# Designing a minibinder against a Mycoplasmatota acyl carrier protein

The target is acyl carrier protein from Mycoplasmatota.

Target sequence: MKNFYNYNMNKSVKEIVLNELKKYTKKSFGENTLLAELNIDSLDLAEIIIEAEEKFGIEIADEELMKVKTINDIILLIEKSKN

Starting binder sequence: MEEKREEAVKALEEVFDELIEEGEAFAKLYENGGPDEEKAKKFLEEWRKKLREAKKKVAERLGDEEADKLFFHVARQYRKDFRKFLRFLRKYFQ

The predicted pose of the binder on its target:
Amino acid sequence: MKNFYNYNMNKSVKEIVLNELKKYTKKSFGENTLLAELNIDSLDLAEIIIEAEEKFGIEIADEELMKVKTINDIILLIEKSKN
Amino acid sequence: MEEKREEAVKALEEVFDELIEEGEAFAKLYENGGPDEEKAKKFLEEWRKKLREAKKKVAERLGDEEADKLFFHVARQYRKDFRKFLRFLRKYFQ
Repeated sequence: MKNFYNYNMNKSVKEIVLNELKKYTKKSFGENTLLAELNIDSLDLAEIIIEAEEKFGIEIADEELMKVKTINDIILLIEKSKN
Repeated sequence: MEEKREEAVKALEEVFDELIEEGEAFAKLYENGGPDEEKAKKFLEEWRKKLREAKKKVAERLGDEEADKLFFHVARQYRKDFRKFLRFLRKYFQ
């Protein structure tokens, strides 16, 4: 069993975000892929974040969203906002 | 420049207000039987197109970075309505 409590939580957010992104692009991507490389614009990002906020019961500040450039930025922002 | 930002916010708010009304009307039209997948996809595509066109108009006046900032700000004001509508449509496609 490879799951640790903390590792399992991080993987869960990562898995959810990666699955959501499949709705916006058919390109291959990983955590370090730039959203711009996937043609994910501000509307797409707003939709992704709004769904994540509901799913995880969080609210993300507008200023933090302006800093998002990669998929990992989204994952880390959600993880930070949970606690 | 502050006056132009306020005008852009107001313009975006008007577009969001209109699109939320259209989304509610669309949902109500199918209250007794939901839209088929094709109609839901087409409605969402046009809905997104109108939002992107509104942002583009702001970007033509204020630049891309400011347009993104103002767009996020306004979209977040409407996040409850935006979320409700998106959940309705996404039942018909993922």

All structures here, and the effect of every mutation, are inferred from computation rather than measured.

## 1. p.Arg48Tyr and p.Phe71Arg

The predicted verdict on p.Arg48Tyr with p.Phe71Arg is sharply reduced binding. The mutant cannot be placed reliably on the target. In the parent sequence, both helix 2's Arg48 and helix 3's Phe71 lean on target Leu43, and Arg48 also pairs with target Glu47. Losing that salt bridge and putting a charge beside the leucine could each be costly.

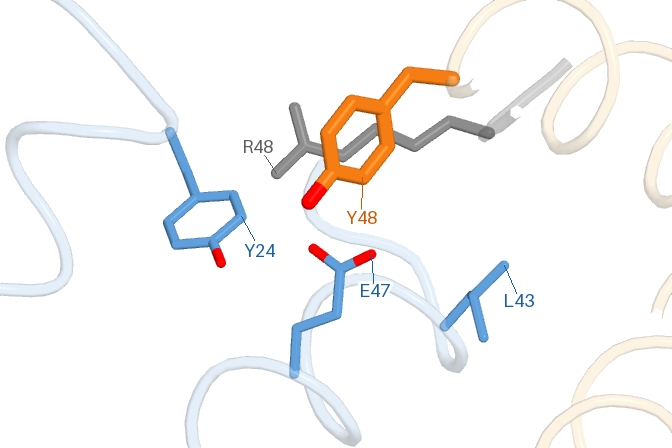
Binder p.Arg48Tyr near target Tyr24, Leu43 and Glu47, with the old side chain gray, the new one orange and target residues blue. Each close-up shows one of several predicted models, with close polar atoms joined by dashes; the text counts only contacts that most of the models share.

## 2. p.Asp68Met, p.Arg76Tyr and p.Arg79Tyr

What p.Asp68Met, p.Arg76Tyr and p.Arg79Tyr produce is much weaker predicted binding. No dependable complex emerges. Binder Asp68 normally hydrogen-bonds to target Ser42, while the arginines form salt bridges to the target's acidic Glu53, Glu59 and Asp62. Neutral replacements cannot form those bridges, though no one mutation can be singled out.

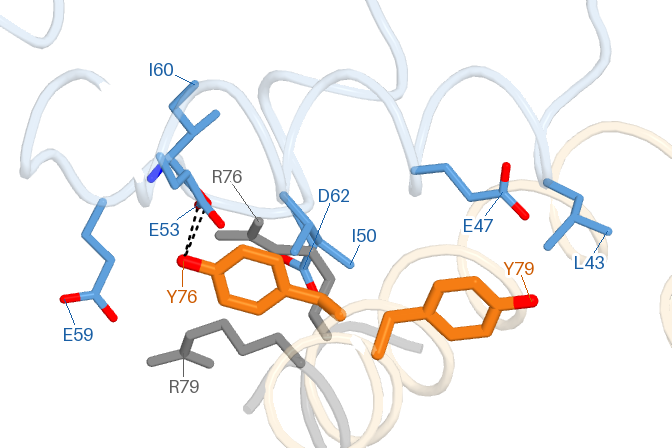
Binder p.Arg76Tyr and p.Arg79Tyr near target Ile50, Glu53, Glu59 and Asp62.

## 3. p.Asp68Gln and p.Phe72Lys

Against the target, the p.Asp68Gln and p.Phe72Lys mutant is predicted to perform far worse than the parent sequence. Its position is uncertain. Binder Phe72 covers target Ser42, Leu45, Ala46 and Met66, a mostly nonpolar patch that probably suits lysine poorly. Glutamine may also disturb the hydrogen bond to target Ser42.

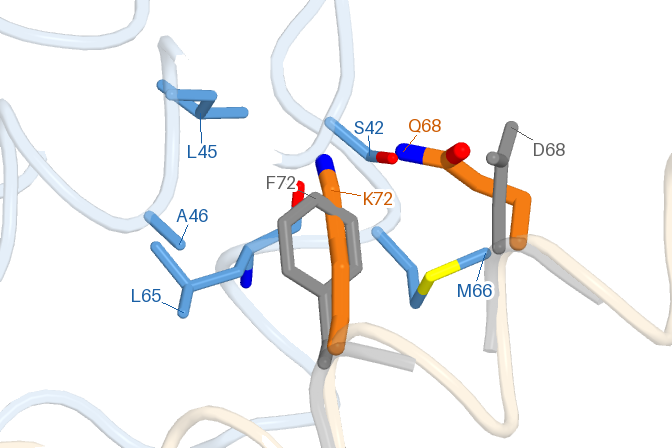
Binder p.Phe72Lys and p.Asp68Gln, overlaid on the parent pose, near target Ser42, Ala46 and Met66.

## 4. p.Leu51Glu and p.Arg90Ile

With p.Leu51Glu and p.Arg90Ile, modelled binding drops steeply. Again there is no trustworthy pose. Binder Leu51 rests against target Leu43, so glutamate brings an acid to a greasy contact on an already acidic protein. Isoleucine at binder position 90 meanwhile gives up salt bridges to target Glu20 and Glu51.

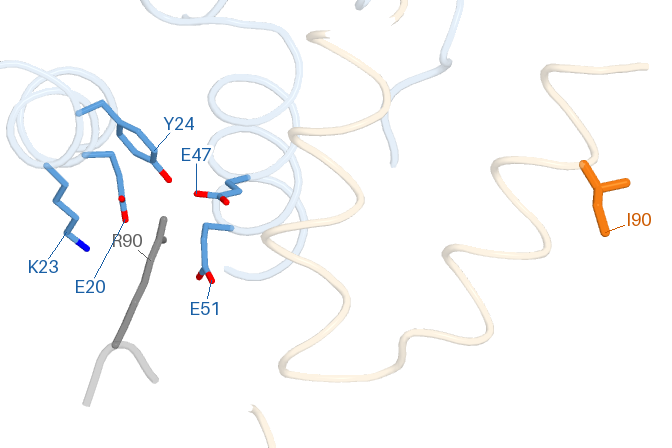
Binder p.Arg90Ile, overlaid on the parent pose, near target Glu20, Lys23 and Glu51.

## 5. p.Phe72Leu and p.Arg83Ala

The computed verdict on p.Phe72Leu with p.Arg83Ala is improved binding, and this becomes the parent sequence. Binder Leu72 keeps target Ala46 and Met66, trading Ser42 and Leu45 for Leu65. Binder Ala83 only grazes target Ile50, where arginine hydrogen-bonded to the backbone and also engaged Glu53 and Glu54. Smaller side chains may let helix 3 seat better, but either mutation could be responsible.

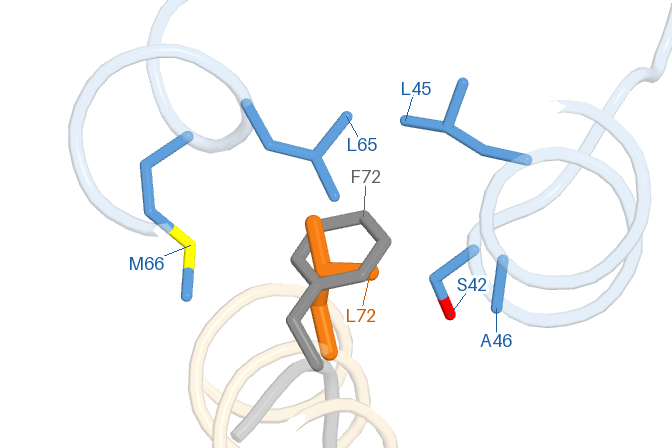
Binder p.Phe72Leu among target Ser42, Leu45, Ala46, Leu65 and Met66.

## 6. p.Leu72Lys

On its own, p.Leu72Lys produces weaker predicted binding. Binder Lys72 touches target Ser42 and Met66 but loses Ala46 and Leu65. Its charged tip presumably resists burial in the patch that leucine fills, consistent with mutant 3. Leucine stays.

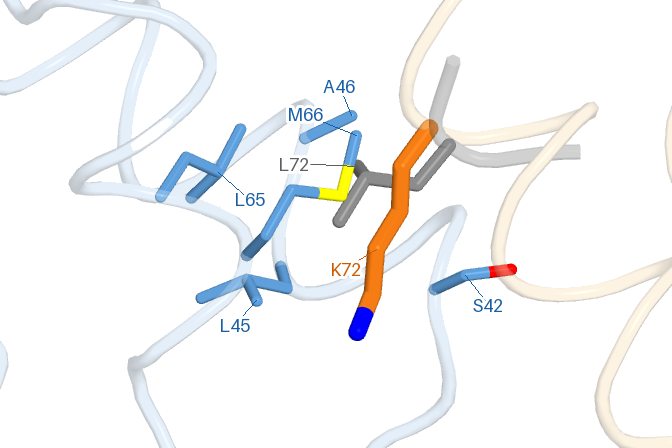
Binder p.Leu72Lys near target Ser42, Ala46, Leu65 and Met66.

## 7. p.Arg48Leu and p.Lys55Leu

The p.Arg48Leu and p.Lys55Leu mutant fares far worse than the parent sequence in the prediction. It finds no convincing placement. Leucines can reproduce neither binder Arg48's salt bridge to target Glu47 nor binder Lys55's polar links to target Asp41 and Ser42. Helix 2 appears to need charge as well as grease.

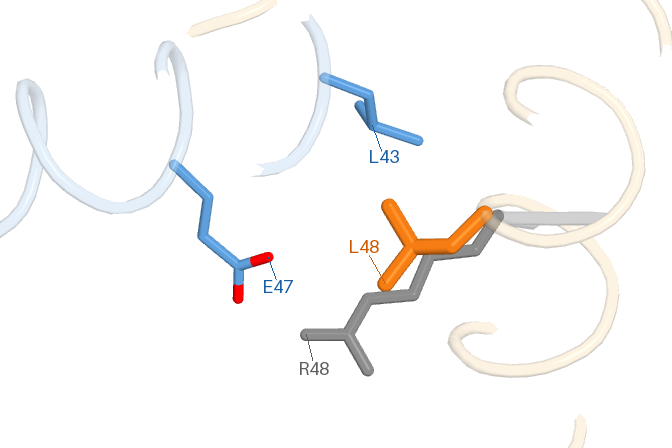
Binder p.Arg48Leu beside target Leu43 and Glu47.

## 8. p.Arg79Met and p.Leu86Ile

Given p.Arg79Met and p.Leu86Ile, predicted binding falls heavily. Binder Met79 lies against target Ile50 but forfeits the salt bridges to Glu59 and Asp62. Binder Ile86 loses target Ile50 and scarcely reaches Glu47, and binder Leu72 leaves target Met66. Lost charge and looser packing may both contribute.

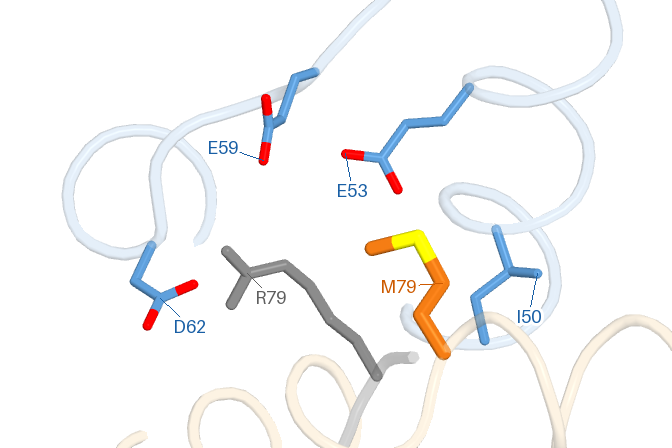
Binder p.Arg79Met near target Ile50, Glu53, Glu59 and Asp62.

## 9. p.Arg48Lys and p.Arg87Glu

The modelled verdict on p.Arg48Lys with p.Arg87Glu is essentially unchanged binding, so the parent sequence stands. Binder Lys48 does arginine's job against target Leu43 and Glu47. Binder Glu87 loses the salt bridge to target Glu54 and makes no lasting contact, which suggests that this bridge is dispensable.

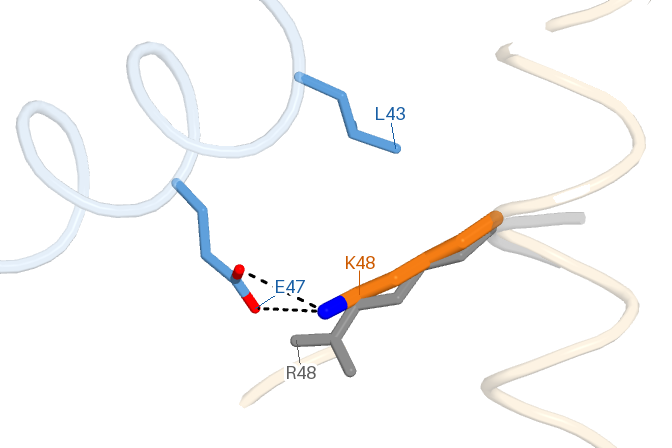
Binder p.Arg48Lys beside target Leu43 and Glu47.

## 10. p.Arg5Ile and p.Phe82Met

What p.Arg5Ile and p.Phe82Met produce is tighter predicted binding, and both are carried forward. Binder position 5, in helix 1, has no steady contact with the target either way. Binder Met82 retains target Ile50 but gives up phenylalanine's contacts with Leu43 and Glu47. The contacts do not explain the gain.

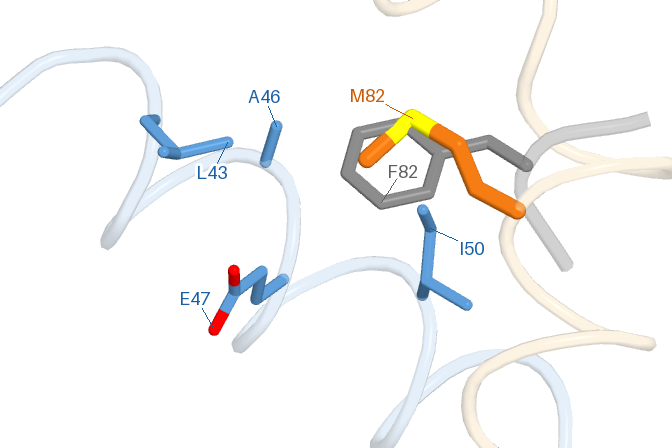
Binder p.Phe82Met near target Leu43, Ala46, Glu47 and Ile50.

## 11. p.Asp68His and p.Arg76Tyr

The p.Asp68His and p.Arg76Tyr mutant is predicted to perform on par with the parent sequence, and is not kept. Binder His68 hydrogen-bonds to target Ser42, which aspartate now only brushes. Binder Tyr76 loses the salt bridges but hydrogen-bonds to target Glu53 and the Ile60 backbone, still lying against Asp62 and Leu65. Hydrogen bonding may therefore matter more than charge at position 76.

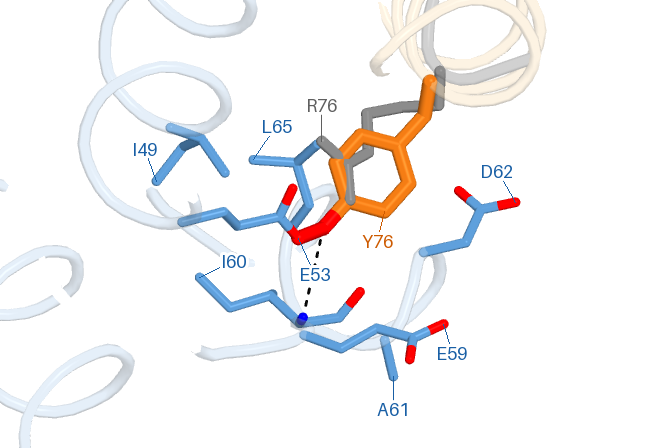
Binder p.Arg76Tyr among target Glu53, Ile60, Asp62 and Leu65.

## 12. p.Arg52Tyr, p.Asp68His and p.Leu72Tyr

With p.Arg52Tyr, p.Asp68His and p.Leu72Tyr, computed binding drops sharply. The complex is poorly defined. Histidine was tolerated in mutant 11, so suspicion falls on the tyrosines. One removes binder Arg52's salt bridges to target Asp41 and Asp44, and the other brings a hydroxyl to the target's nonpolar Ala46, Leu65 and Met66 patch.

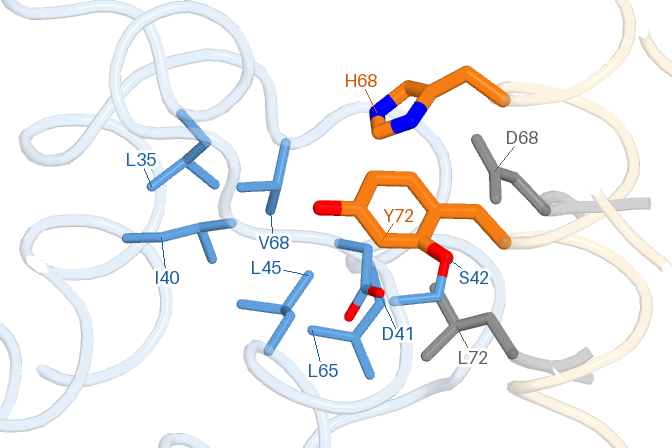
Binder p.Leu72Tyr and p.Asp68His near target Asp41, Ser42, Leu45 and Leu65.

## 13. p.Arg48Lys, p.Asp68Ser and p.Arg79Gln

The predicted verdict on p.Arg48Lys, p.Asp68Ser and p.Arg79Gln is greatly reduced binding. No reliable pose is found. Binder Lys48 was acceptable in mutant 9, and Asp68 hardly meets target Ser42 in the parent sequence. That makes the loss of binder Arg79's salt bridge to target Glu59 the likeliest cause.

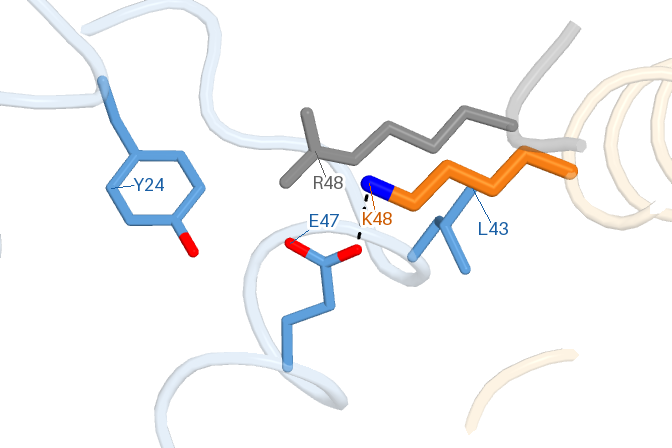
Binder p.Arg48Lys near target Tyr24, Leu43 and Glu47.

## 14. p.Asp68Leu

The single mutation p.Asp68Leu yields much weaker modelled binding. Binder Leu68 settles against target Ser42 and Met66, and the pose shifts. Binder Glu65 and Lys69 gain target Met66 while Leu72 loses it, Phe71 moves from target Ser42 to Ala46, and Arg76 loses its packing on target Asp62. A new hydrophobic contact here seems to pull the binder into a poorer register.

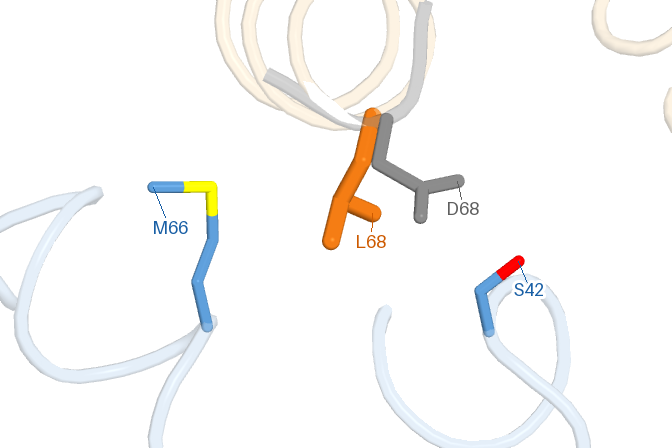
Binder p.Asp68Leu near target Ser42 and Met66, with the parent binder overlaid on the mutant's pose.

## 15. p.Lys69Thr and p.Arg79Gln

Against the target, the p.Lys69Thr and p.Arg79Gln mutant is expected to do far worse than the parent sequence. Binder Thr69 meets target Met66 more fully than lysine does. Binder Gln79 keeps target Ile50 and hydrogen-bonds to Glu53, but loses the Glu59 salt bridge. Every neutral replacement of Arg79 so far accompanies a large predicted loss, although none is tested alone.

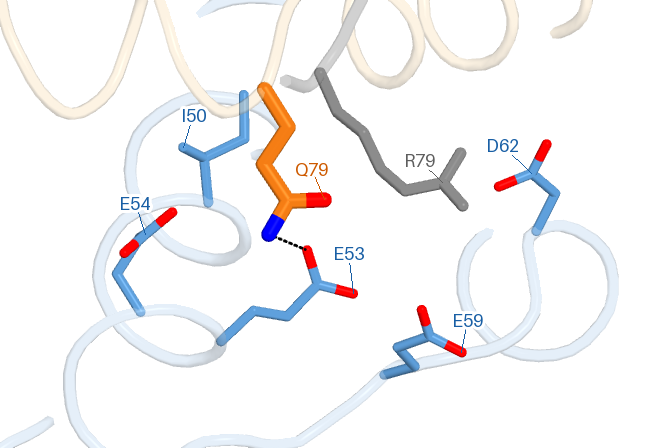
Binder p.Arg79Gln near target Ile50, Glu53 and Glu59.

## 16. p.Asp68Gly and p.Lys69Leu

With p.Asp68Gly and p.Lys69Leu, predicted binding holds steady, and the parent sequence is retained. Binder Gly68 skims target Ser42 much as aspartate does, so that side chain seems inessential. Binder Leu69 makes firmer contact with target Met66, without evident net benefit.

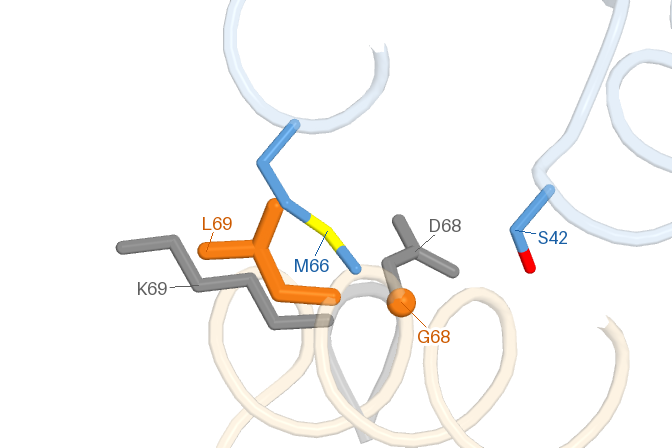
Binder p.Lys69Leu and p.Asp68Gly near target Ser42 and Met66.

## 17. p.Arg76Gln

The computed verdict on p.Arg76Gln is improved binding, making this the parent sequence. Binder Gln76 gives up the salt bridges to target Glu53 and Asp62, yet hydrogen-bonds to Glu53 and the Ile60 backbone and still lies against Asp62 and Leu65. Binder Asp68 and Lys69 close on target Ser42 and Met66 respectively, though Lys55 loses its bridge to target Asp41. The compact amide plausibly fits more snugly than arginine or tyrosine.

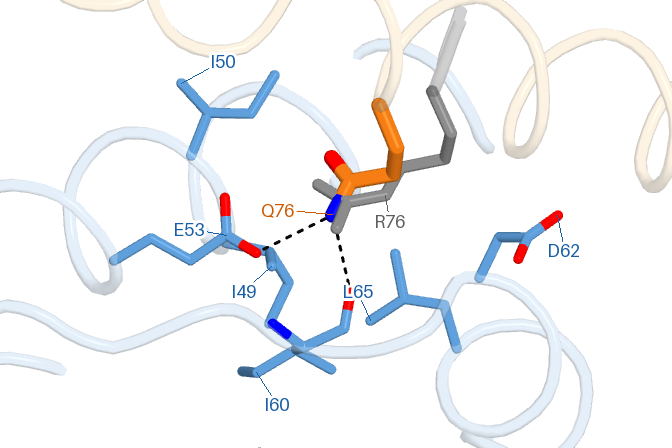
Binder p.Arg76Gln among target Glu53, Ile60, Asp62 and Leu65.

## 18. p.Met82Phe and p.Ala83Val

What p.Met82Phe and p.Ala83Val produce is far weaker predicted binding, so neither is kept. Binder Phe82 regains target Leu43 and Glu47, Val83 presses on target Ile50, Glu51 and Glu54, and Arg87 gains a salt bridge to target Glu51. These added contacts do not account for the loss. Crowding near target Ile50 is possible, and valine is also a poorer helix former than alanine.

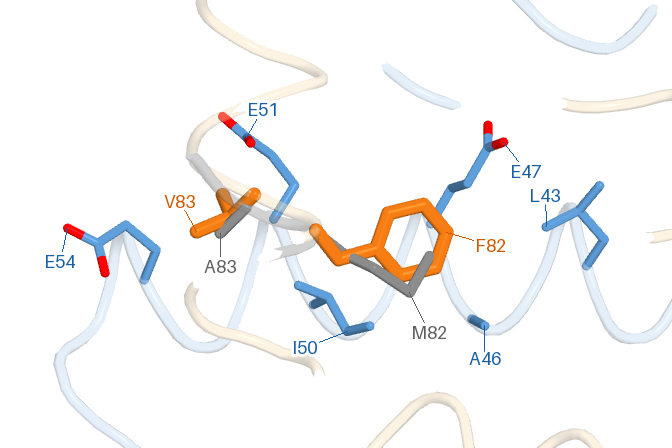
Binder p.Met82Phe and p.Ala83Val near target Leu43, Glu47, Ile50 and Glu54.

## 19. p.Leu51Phe, p.Lys69Arg and p.Arg90Phe

The p.Leu51Phe, p.Lys69Arg and p.Arg90Phe mutant is predicted to outperform the parent sequence, and all three mutations are kept. Binder Phe51 maintains the contact with target Leu43, and Arg69 that with target Met66, which binder Asp68 now also touches. Binder Phe90 gives up salt bridges to target Glu20 and Glu51 and lies against Lys23 and Glu51 instead. Removing a positive charge beside target Lys23 may help, but the mutations' contributions cannot be separated.

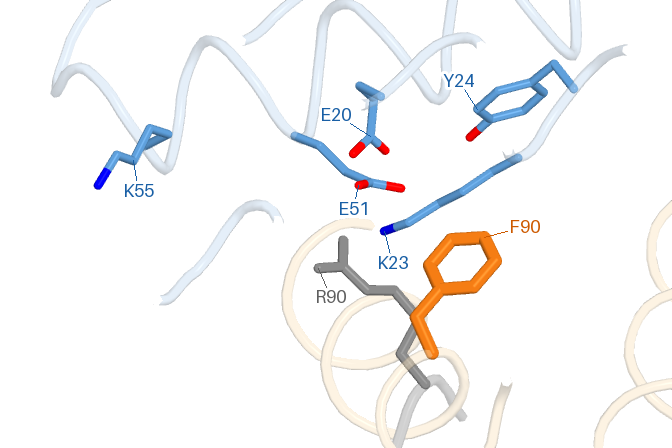
Binder p.Arg90Phe near target Glu20, Lys23 and Glu51.

## The resulting design

Mutant 19 is the best overall, with a confidently modelled interface and far better predicted binding than the start. It carries p.Arg5Ile, p.Leu51Phe, p.Lys69Arg, p.Phe72Leu, p.Arg76Gln, p.Phe82Met, p.Arg83Ala and p.Arg90Phe.

Final binder sequence: MEEKIEEAVKALEEVFDELIEEGEAFAKLYENGGPDEEKAKKFLEEWRKKFREAKKKVAERLGDEEADRLFLHVAQQYRKDMAKFLRFLFKYFQ

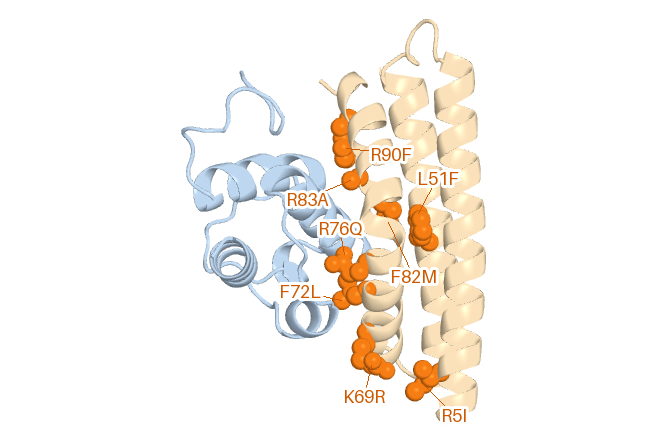
The final complex, with the target pale blue, the binder pale orange and side chains that differ from the start as orange spheres.

## What this target wants

The predictions favor a binder whose helices 2 and 3 cover the target's nonpolar patches and meet selected acids around them. Binder positions 51 and 71 suit hydrophobic side chains against target Leu43, and position 72 suits leucine against target Ala46, Leu65 and Met66. Near target Ile50, methionine at binder position 82 and alanine at 83 are favored, with Leu86 alongside on target Glu47.

Positive charge appears most useful at binder positions 48, 52 and 79, facing target Glu47, the Asp41 and Asp44 pair, and Glu59 respectively, with Lys55 reaching target Ser42. That evidence comes from combined mutations. Elsewhere charge seems optional: binder position 76 prefers glutamine, hydrogen-bonded to target Glu53 and the Ile60 backbone, and position 90 accepts phenylalanine beside target Lys23.

The predictions argue most directly against lysine at binder position 72 and leucine at 68, and more tentatively against neutralizing 79, putting charge at 51 or 71, or enlarging 82 and 83 together. On this surface they favor well-fitted side chains over simply adding contacts.